# Editing a nanobody against dihydrolipoamide acyltransferase

The target, from bacterial dihydrolipoamide acyltransferase: MLEIRIPQASMEMTEGYVAEWLADDGDQVAEGQVIYVLEADKAQLEVESPANGVLRVIAEVDTAYPVGHVVATIEES

The starting nanobody: QVQLQESGGGLVQAGGSLRLSCVASGRIDSNYYMVWFRQAPGKERKFVAAIHGGITMRAESVKGRFTISRDNAKNTVHLQMNSLKPEDTAVYYCHSHSSDSGDEYWGKGTQVTVSS

The predicted pose of the binder on its target:
């Protein structure tokens, strides 16, 4: 099981939020597939799955979380 | 002490492709974010893409066109840039940082010019 966390995309970043899930809870995702849009400061970033597997969504959209907070997991297939 | 060196920049026509490389001198482990930024003349430096612990991310402005990858055996990060547009013209900087140590490193940059 892989944890998907709010990344520290810049040195100054302390928190961010999921603006949109681009894959649903329970979906099979592929390595490199975009799974969510991160909103942080002045940027929207696409975050990609690190592996093939089943996505388990944890975080709600539009809620701020600190860097490192687990937002989803991937059950590797 | 880590030094970052970019290569692969140049002049390319719109619709073309370039592949940038950033080689780190010294050990950069998986805890370091490896990041590409770019800066057009008279503009702020902007995030392009990052890789950390096998997770990749990219700015929406380059979605579908740019791909970041890392070759840990060669201590190298690549930025594959496809479907280039004139607005991609900028100096591209390799950057690395770690929240654990607070260290950060910048390359000197490589010029990318996309002509119409």
């Amino acid at each position: 099981m892989l944890e998907i966390r709010i990344p520290q995309a810049s040195m100054e970043m302390t928190e961010g939020y999921v603006a949109e899930w681009l894959a649903d809870d329970g979906d099979q995702v592929a390595e490199g597939q975009v799974i969510y849009v991160l909103e942080a400061d002045k940027a929207q970033l696409e975050v990609e799955s690190p592996a093939n597997g089943v996505l388990r969504v944890i975080a709600e959209v539009d809620t701020a979380y600190p860097v490192g907070h687990v937002v989803a997991t991937i059950e590797e297939s | 002490q880590v030094q970052l060196q970019e290569s692969g920049g140049g002049l390319v026509q719109a619709g073309g492709s370039l592949r940038l490389s950033c080689v780190a001198s010294g050990r950069i482990d998986s805890n370091y974010y490896m990041v590409w930024f770019r800066q057009a003349p008279g503009k702020e430096r902007k995030f392009v893409a990052a890789i950390h612990g096998g997770i990749t991310m990219r700015a929406e402005s380059v979605k579908g066109r740019f791909t970041i990858s890392r070759d840990n055996a060669k201590n190298t990060v690549h930025l594959q840039m496809n479907s280039l547009k004139p607005e991609d013209t900028a100096v591209y900087y390799c950057h690395s940082h770690s929240s654990d140590s607070g260290d950060e490193y910048w390359g000197k940059g490589t010029q990318v010019t996309v002509s119409s």

The site comprises the target's Pro7 to Met11 loop, a strand from Gln44 to Glu48, and nearby Val34, Val37 and Pro50. Numbering is sequential along each chain and follows no antibody scheme. All structures and outcomes here are computed, not measured, so real binding may differ.

Each edit is made on the working design, the best so far, and compared with it.

## Trial 1

The binder's Tyr33, in CDR1, rests against the target's Pro7 and Gln8 and hydrogen-bonds to the Gln8 backbone. What follows from changing tyrosine 33 to serine?

Prediction: The edit is expected to hurt badly, leaving no reliable bound structure. Serine keeps a hydroxyl but probably cannot reach the loop.

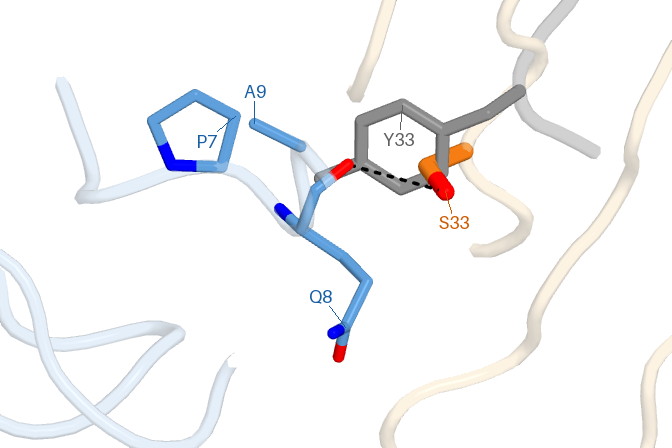
Tyrosine 33 to serine beside the target's Pro7, Gln8 and Ala9, with the old side chain gray, the new orange and target residues blue. Dashes in these pictures mark polar contacts in a single prediction; the text follows the consensus of the predictions, so the two can differ.

## Trial 2

Asparagine offers a polar amide. Can changing tyrosine 33 to asparagine preserve the hold on the target's Pro7 and Gln8?

Prediction: The variant comes out far behind, with its placement uncertain. An amide presumably cannot replace the ring's reach and surface.

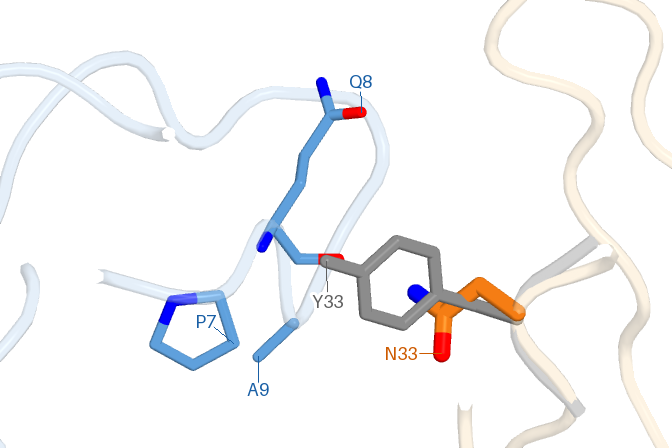
Tyrosine 33 to asparagine, overlaid on the earlier pose, with the target's Pro7, Gln8 and Ala9.

## Trial 3

In CDR3, the binder's Asp103 grazes the target's Met11. Does lengthening it, aspartate 103 to glutamate, matter?

Prediction: Expected binding is about the same. The contact stays marginal, and Asp103 is retained.

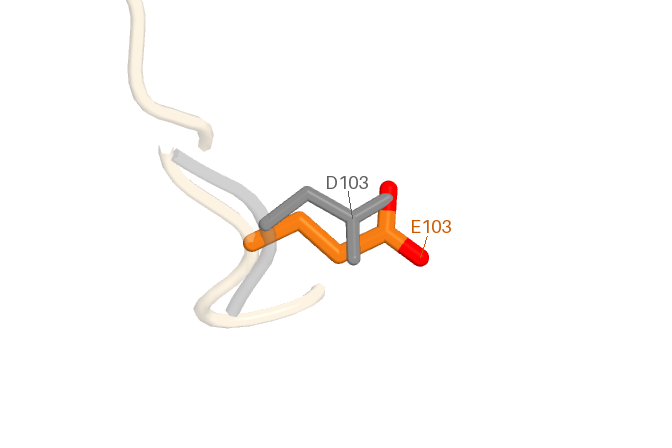
Aspartate 103 to glutamate, with no target residue close enough to draw.

## Trial 4

The binder's Ile55, in CDR2, leans on the target's Pro50. What does trimming one carbon, isoleucine 55 to valine, do?

Prediction: It is predicted to improve binding, and Val55 enters the working design. Valine still meets Pro50, so the contacts do not explain the gain.

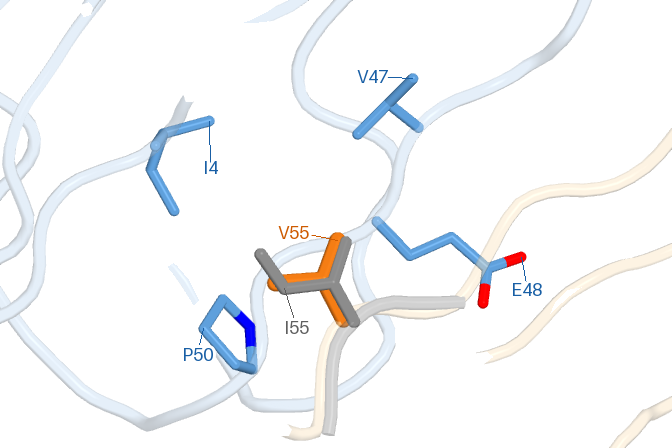
Isoleucine 55 to valine, with the target's Ile4, Val47, Glu48 and Pro50.

## Trial 5

Leucine is hydrophobic, which generally suits proline. How does tyrosine 33 to leucine fare against the target's Pro7 and Gln8?

Prediction: It scores far below the working design, and no dependable pose emerges. Hydrophobicity alone seems insufficient without tyrosine's shape and hydroxyl.

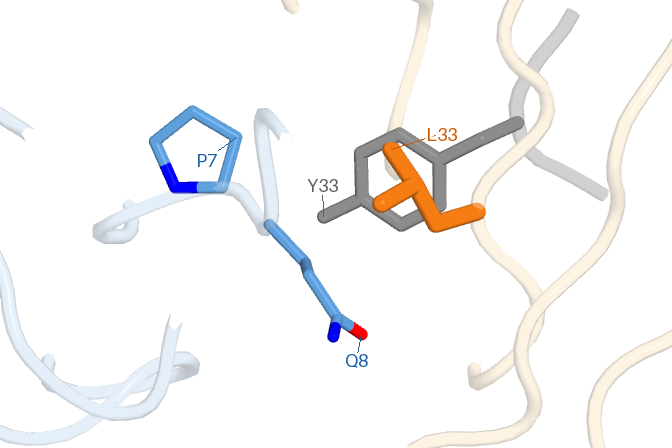
Tyrosine 33 to leucine, with the target's Pro7 and Gln8.

## Trial 6

The binder's His97, in CDR3, touches the target's Gln8, Ser10 and Met11 and hydrogen-bonds to the Gln8 backbone. What happens on changing histidine 97 to arginine?

Prediction: Affinity is expected to fall sharply, and the complex cannot be modelled with confidence. A long, charged chain may not fit where the compact ring sits.

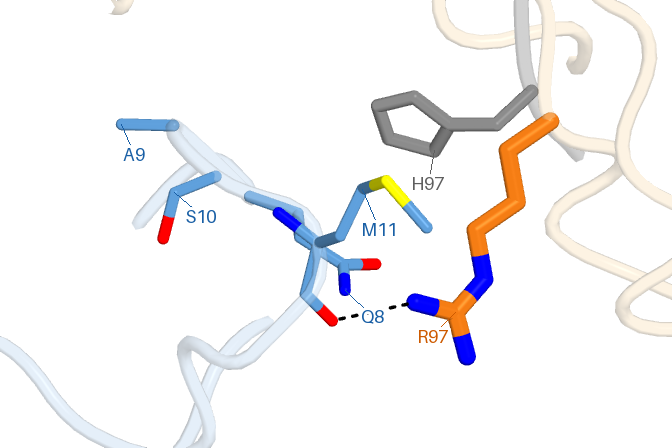
Histidine 97 to arginine, with the target's Gln8 through Met11.

## Trial 7

The binder's Thr56, in CDR2, hydrogen-bonds to the target's Glu48 through both backbone and side chain. What is the effect of threonine 56 to isoleucine?

Prediction: The edit is predicted to impair binding. The backbone bond survives, but packing replaces the side-chain bond, and the binder's Met57 loses contact with the target's Val47. A bulkier, nonpolar branch may sit poorly beside the acid.

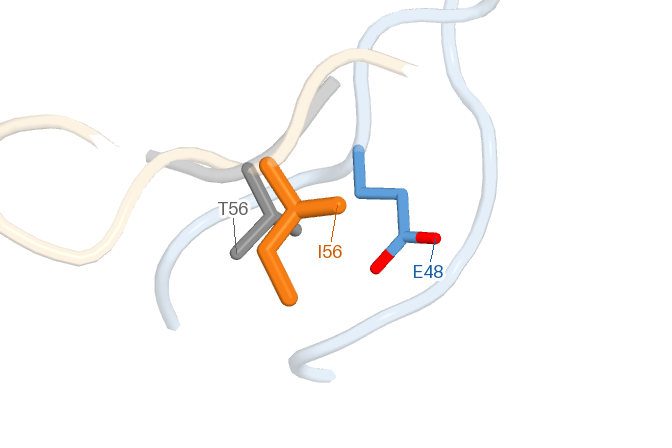
Threonine 56 to isoleucine, with the target's Glu48.

## Trial 8

The same threonine, with its two bonds to the target's Glu48, can give way to a long, basic residue. How does threonine 56 to lysine compare?

Prediction: Lysine comes out ahead and is carried forward. Like isoleucine, it keeps the backbone bond and packs against Glu48, so the side-chain bond appears dispensable. Positive charge near this acidic strand probably helps, although no salt bridge is modelled.

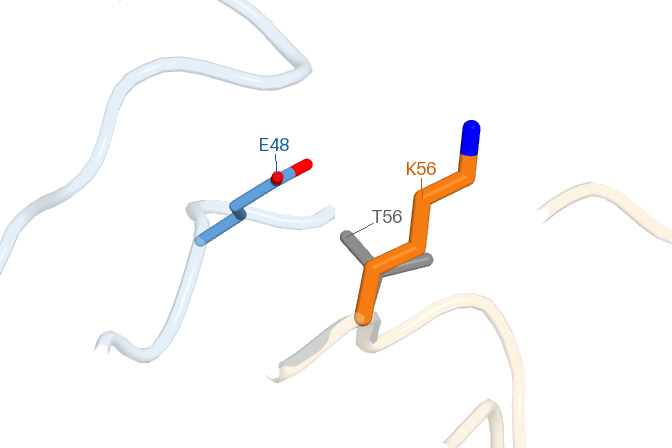
Threonine 56 to lysine, with the target's Glu48.

## Trial 9

The binder's Arg58, in CDR2, pairs backbones with the target's Glu46 and forms salt bridges with Glu46 and Glu48. What comes of arginine 58 to tyrosine?

Prediction: The change is expected to reduce affinity. Tyrosine keeps the backbone bond and lies against Glu48, but both salt bridges go, the likely cause. Elsewhere in the binder, Lys56 loses its packing on Glu48, while Lys63 gains a salt bridge to it and Glu60 meets Glu46, apparently without making up the loss.

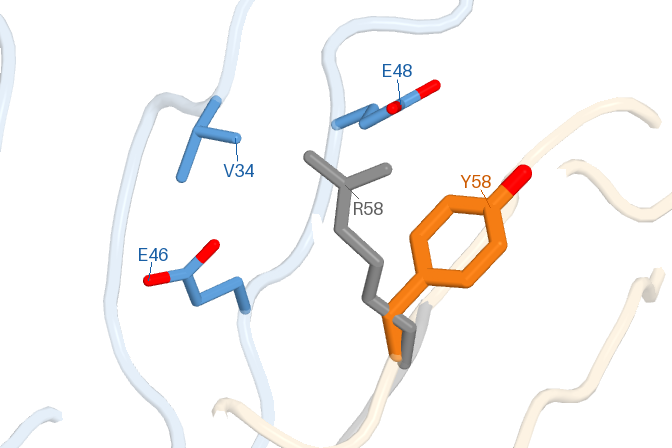
Arginine 58 to tyrosine, with the target's Val34, Glu46 and Glu48.

## Trial 10

The binder's Lys56 lies along the target's Glu48, their backbones bonded. Does lysine 56 to arginine make a difference?

Prediction: The two score about level, so lysine stays. Arginine keeps those contacts and adds a salt bridge to Glu48, suggesting that positive charge matters more here than a particular pairing.

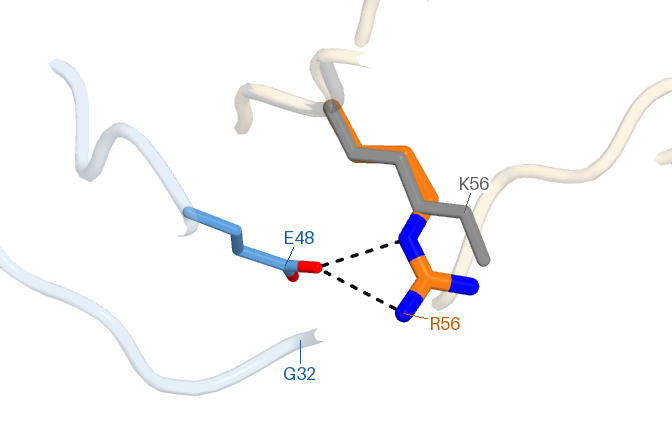
Lysine 56 to arginine, with the target's Gly32 and Glu48.

## Trial 11

Lysine is long and can donate hydrogen bonds. Can tyrosine 33 to lysine supply the packing on the target's Pro7 and Gln8 and the bond to the Gln8 backbone?

Prediction: The edit is expected to hurt severely, and the binder finds no convincing position. A flexible, charged chain seems a poor substitute for a flat ring.

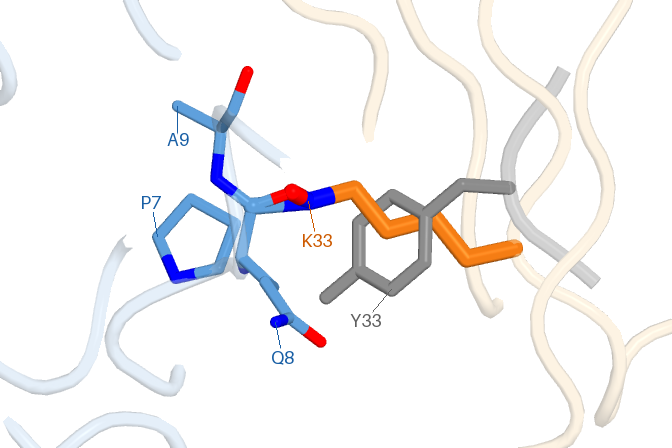
Tyrosine 33 to lysine, with the target's Pro7, Gln8 and Ala9.

## Trial 12

The binder's Glu104, in CDR3, packs against the target's Met11. What does reversing its charge, glutamate 104 to arginine, bring?

Prediction: The variant falls far behind. Arginine still touches Met11, but the binder's His97 loses its hydrogen bond to the target's Gln8 backbone. Glutamate may help hold that histidine in position.

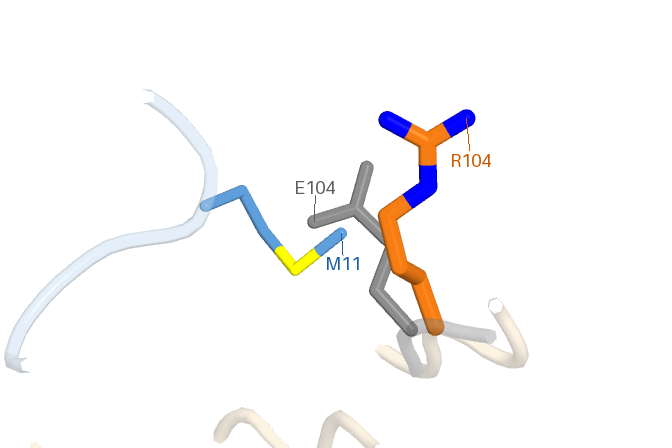
Glutamate 104 to arginine, with the target's Met11.

## Trial 13

Tryptophan offers a larger aromatic surface. How does tyrosine 33 to tryptophan suit the target's Pro7 and Gln8?

Prediction: It is predicted to impair binding greatly. The ring still packs on both residues, but the bond to the Gln8 backbone disappears. With the other substitutions, this suggests the position needs both a ring and a well-placed hydroxyl.

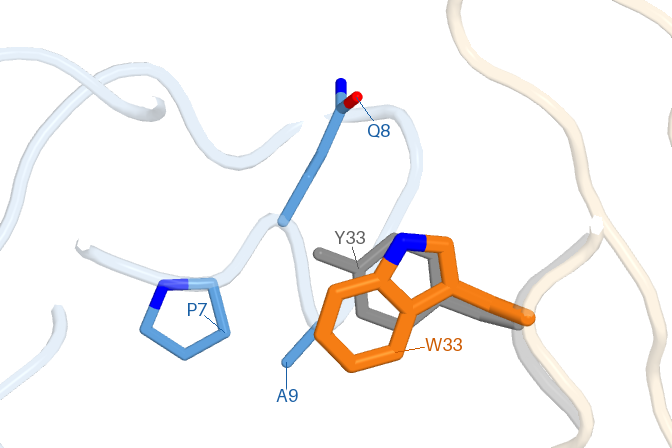
Tyrosine 33 to tryptophan, with the target's Pro7, Gln8 and Ala9.

## Trial 14

The binder's His97 still contacts the target's Gln8, Ser10 and Met11. How does histidine 97 to arginine fare now that Lys56 is present?

Prediction: It again scores far below the working design, without a trustworthy pose. Added charge on CDR2 apparently cannot offset a poor fit at the target's loop.

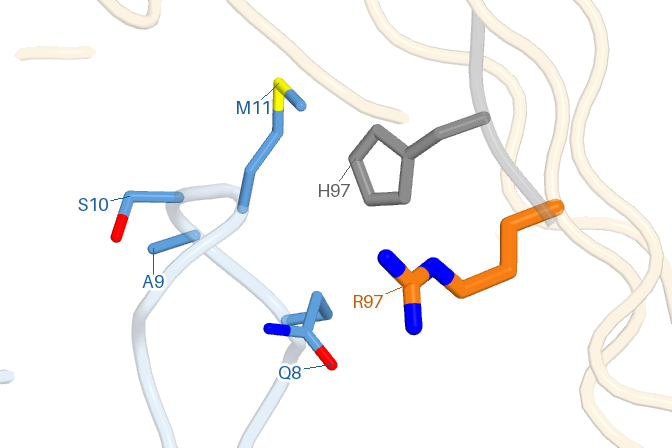
Histidine 97 to arginine, with the target's Gln8, Ala9, Ser10 and Met11.

## Trial 15

The binder's Asp103 only brushes the target's Met11. What does an aromatic ring do here, with aspartate 103 to tyrosine?

Prediction: Little changes, and aspartate stays. Tyrosine comes no more into play than glutamate, suggesting that this position lies on the fringe.

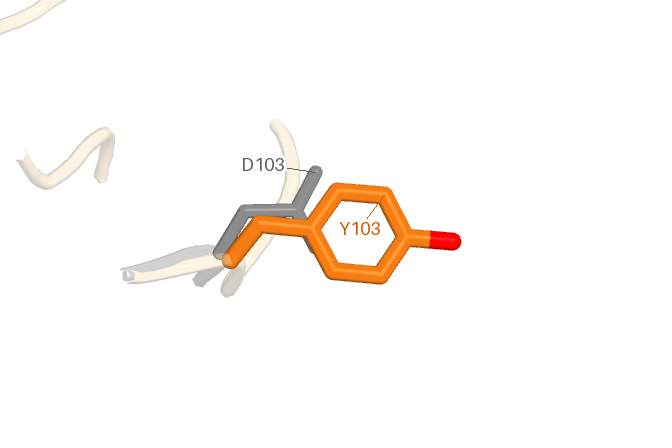
Aspartate 103 to tyrosine, with no target residue near enough to show.

## Trial 16

In CDR3, the binder's Ser99 lightly touches the target's Gln8. Does adding a methyl group, serine 99 to threonine, alter things?

Prediction: The edit is expected neither to help nor to hurt, and is not kept. The contact remains faint.

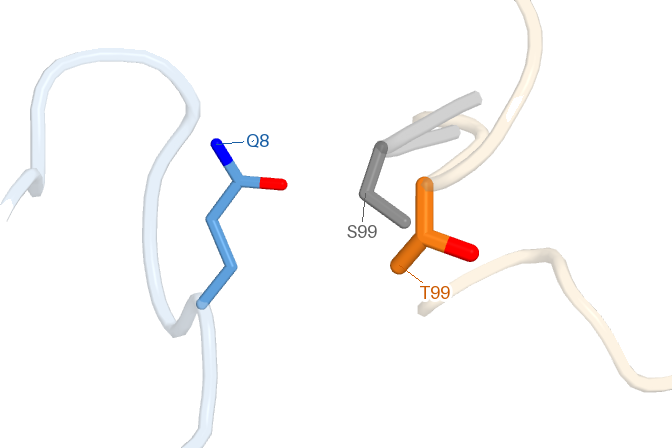
Serine 99 to threonine, with the target's Gln8.

## Trial 17

The binder's Met57, in CDR2, touches the target's Pro7 and Val47, spanning loop and strand. What results from methionine 57 to asparagine?

Prediction: A large loss of affinity is expected, with no reliable docking. A short, polar amide probably cannot cover these two nonpolar side chains.

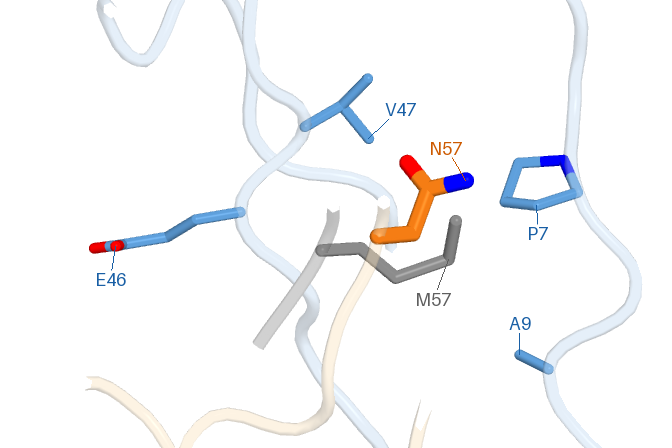
Methionine 57 to asparagine, with the target's Pro7, Ala9, Glu46 and Val47.

## Trial 18

The binder's Gly102, in CDR3, just skims the target's Met11. What does adding a side chain, glycine 102 to asparagine, do?

Prediction: The result is essentially a tie, so glycine stays. Asparagine also makes only glancing contact.

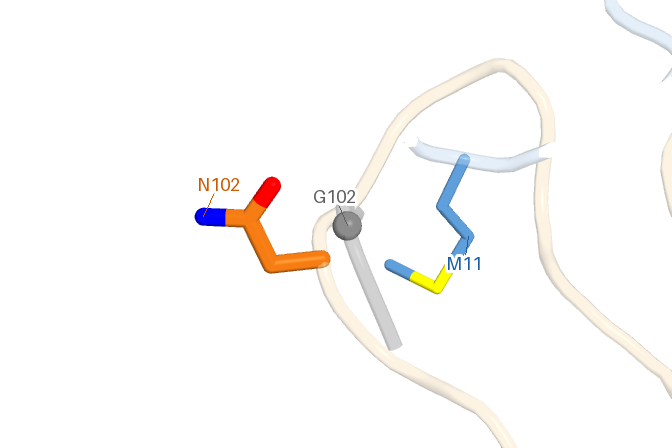
Glycine 102 to asparagine, with the target's Met11.

## Trial 19

That glycine, at the edge of the target's Met11, can also be swapped for an acid. How does glycine 102 to glutamate compare?

Prediction: Modelled binding hardly moves, and the edit is set aside. The contact is still minimal, probably leaving the side chain mostly in solvent.

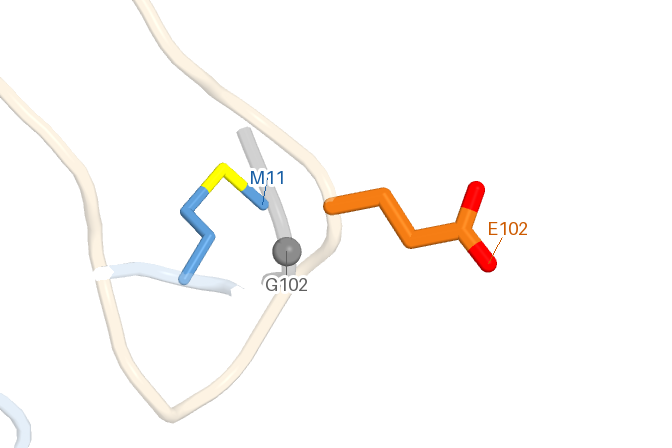
Glycine 102 to glutamate, with the target's Met11.

## What the target wants

The best design carries isoleucine 55 to valine and threonine 56 to lysine. It comes out far ahead of the start in the prediction, with a confidently modelled interface.

Its sequence: QVQLQESGGGLVQAGGSLRLSCVASGRIDSNYYMVWFRQAPGKERKFVAAIHGGVKMRAESVKGRFTISRDNAKNTVHLQMNSLKPEDTAVYYCHSHSSDSGDEYWGKGTQVTVSS

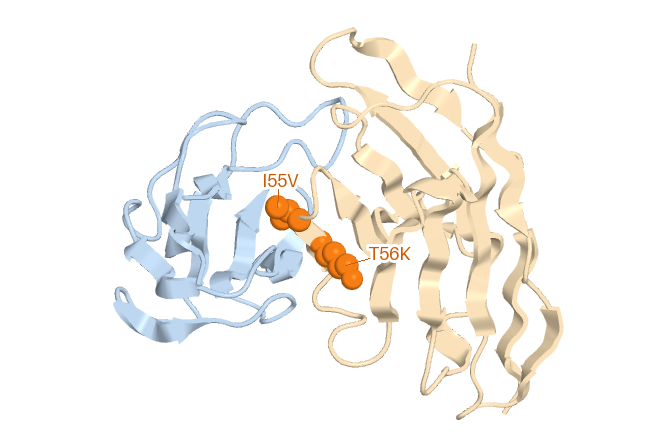
The final complex, with the target pale blue, the binder pale orange and the changed side chains as orange spheres.

At the target's loop, the predictions favor the binder's Tyr33 and His97, both hydrogen-bonded to the Gln8 backbone, with Glu104 against Met11. They argue against every tested replacement of Tyr33 and against arginine at 97 or 104. Between loop and strand, they favor nonpolar Met57 over a short amide, and beside the target's Pro50, valine over isoleucine at 55.

Along the acidic strand, they favor backbone pairing supported by positive charge: lysine or arginine at binder position 56, and Arg58 bridging the target's Glu46 and Glu48. Isoleucine at 56 and tyrosine at 58 are expected to weaken binding, so added charge appears useful only in the right place.

The binder's framework residues Phe47, Glu60 and Lys63 also touch the target but remain untested. Positions 99, 102 and 103 tolerate the edits tried, with no predicted gain.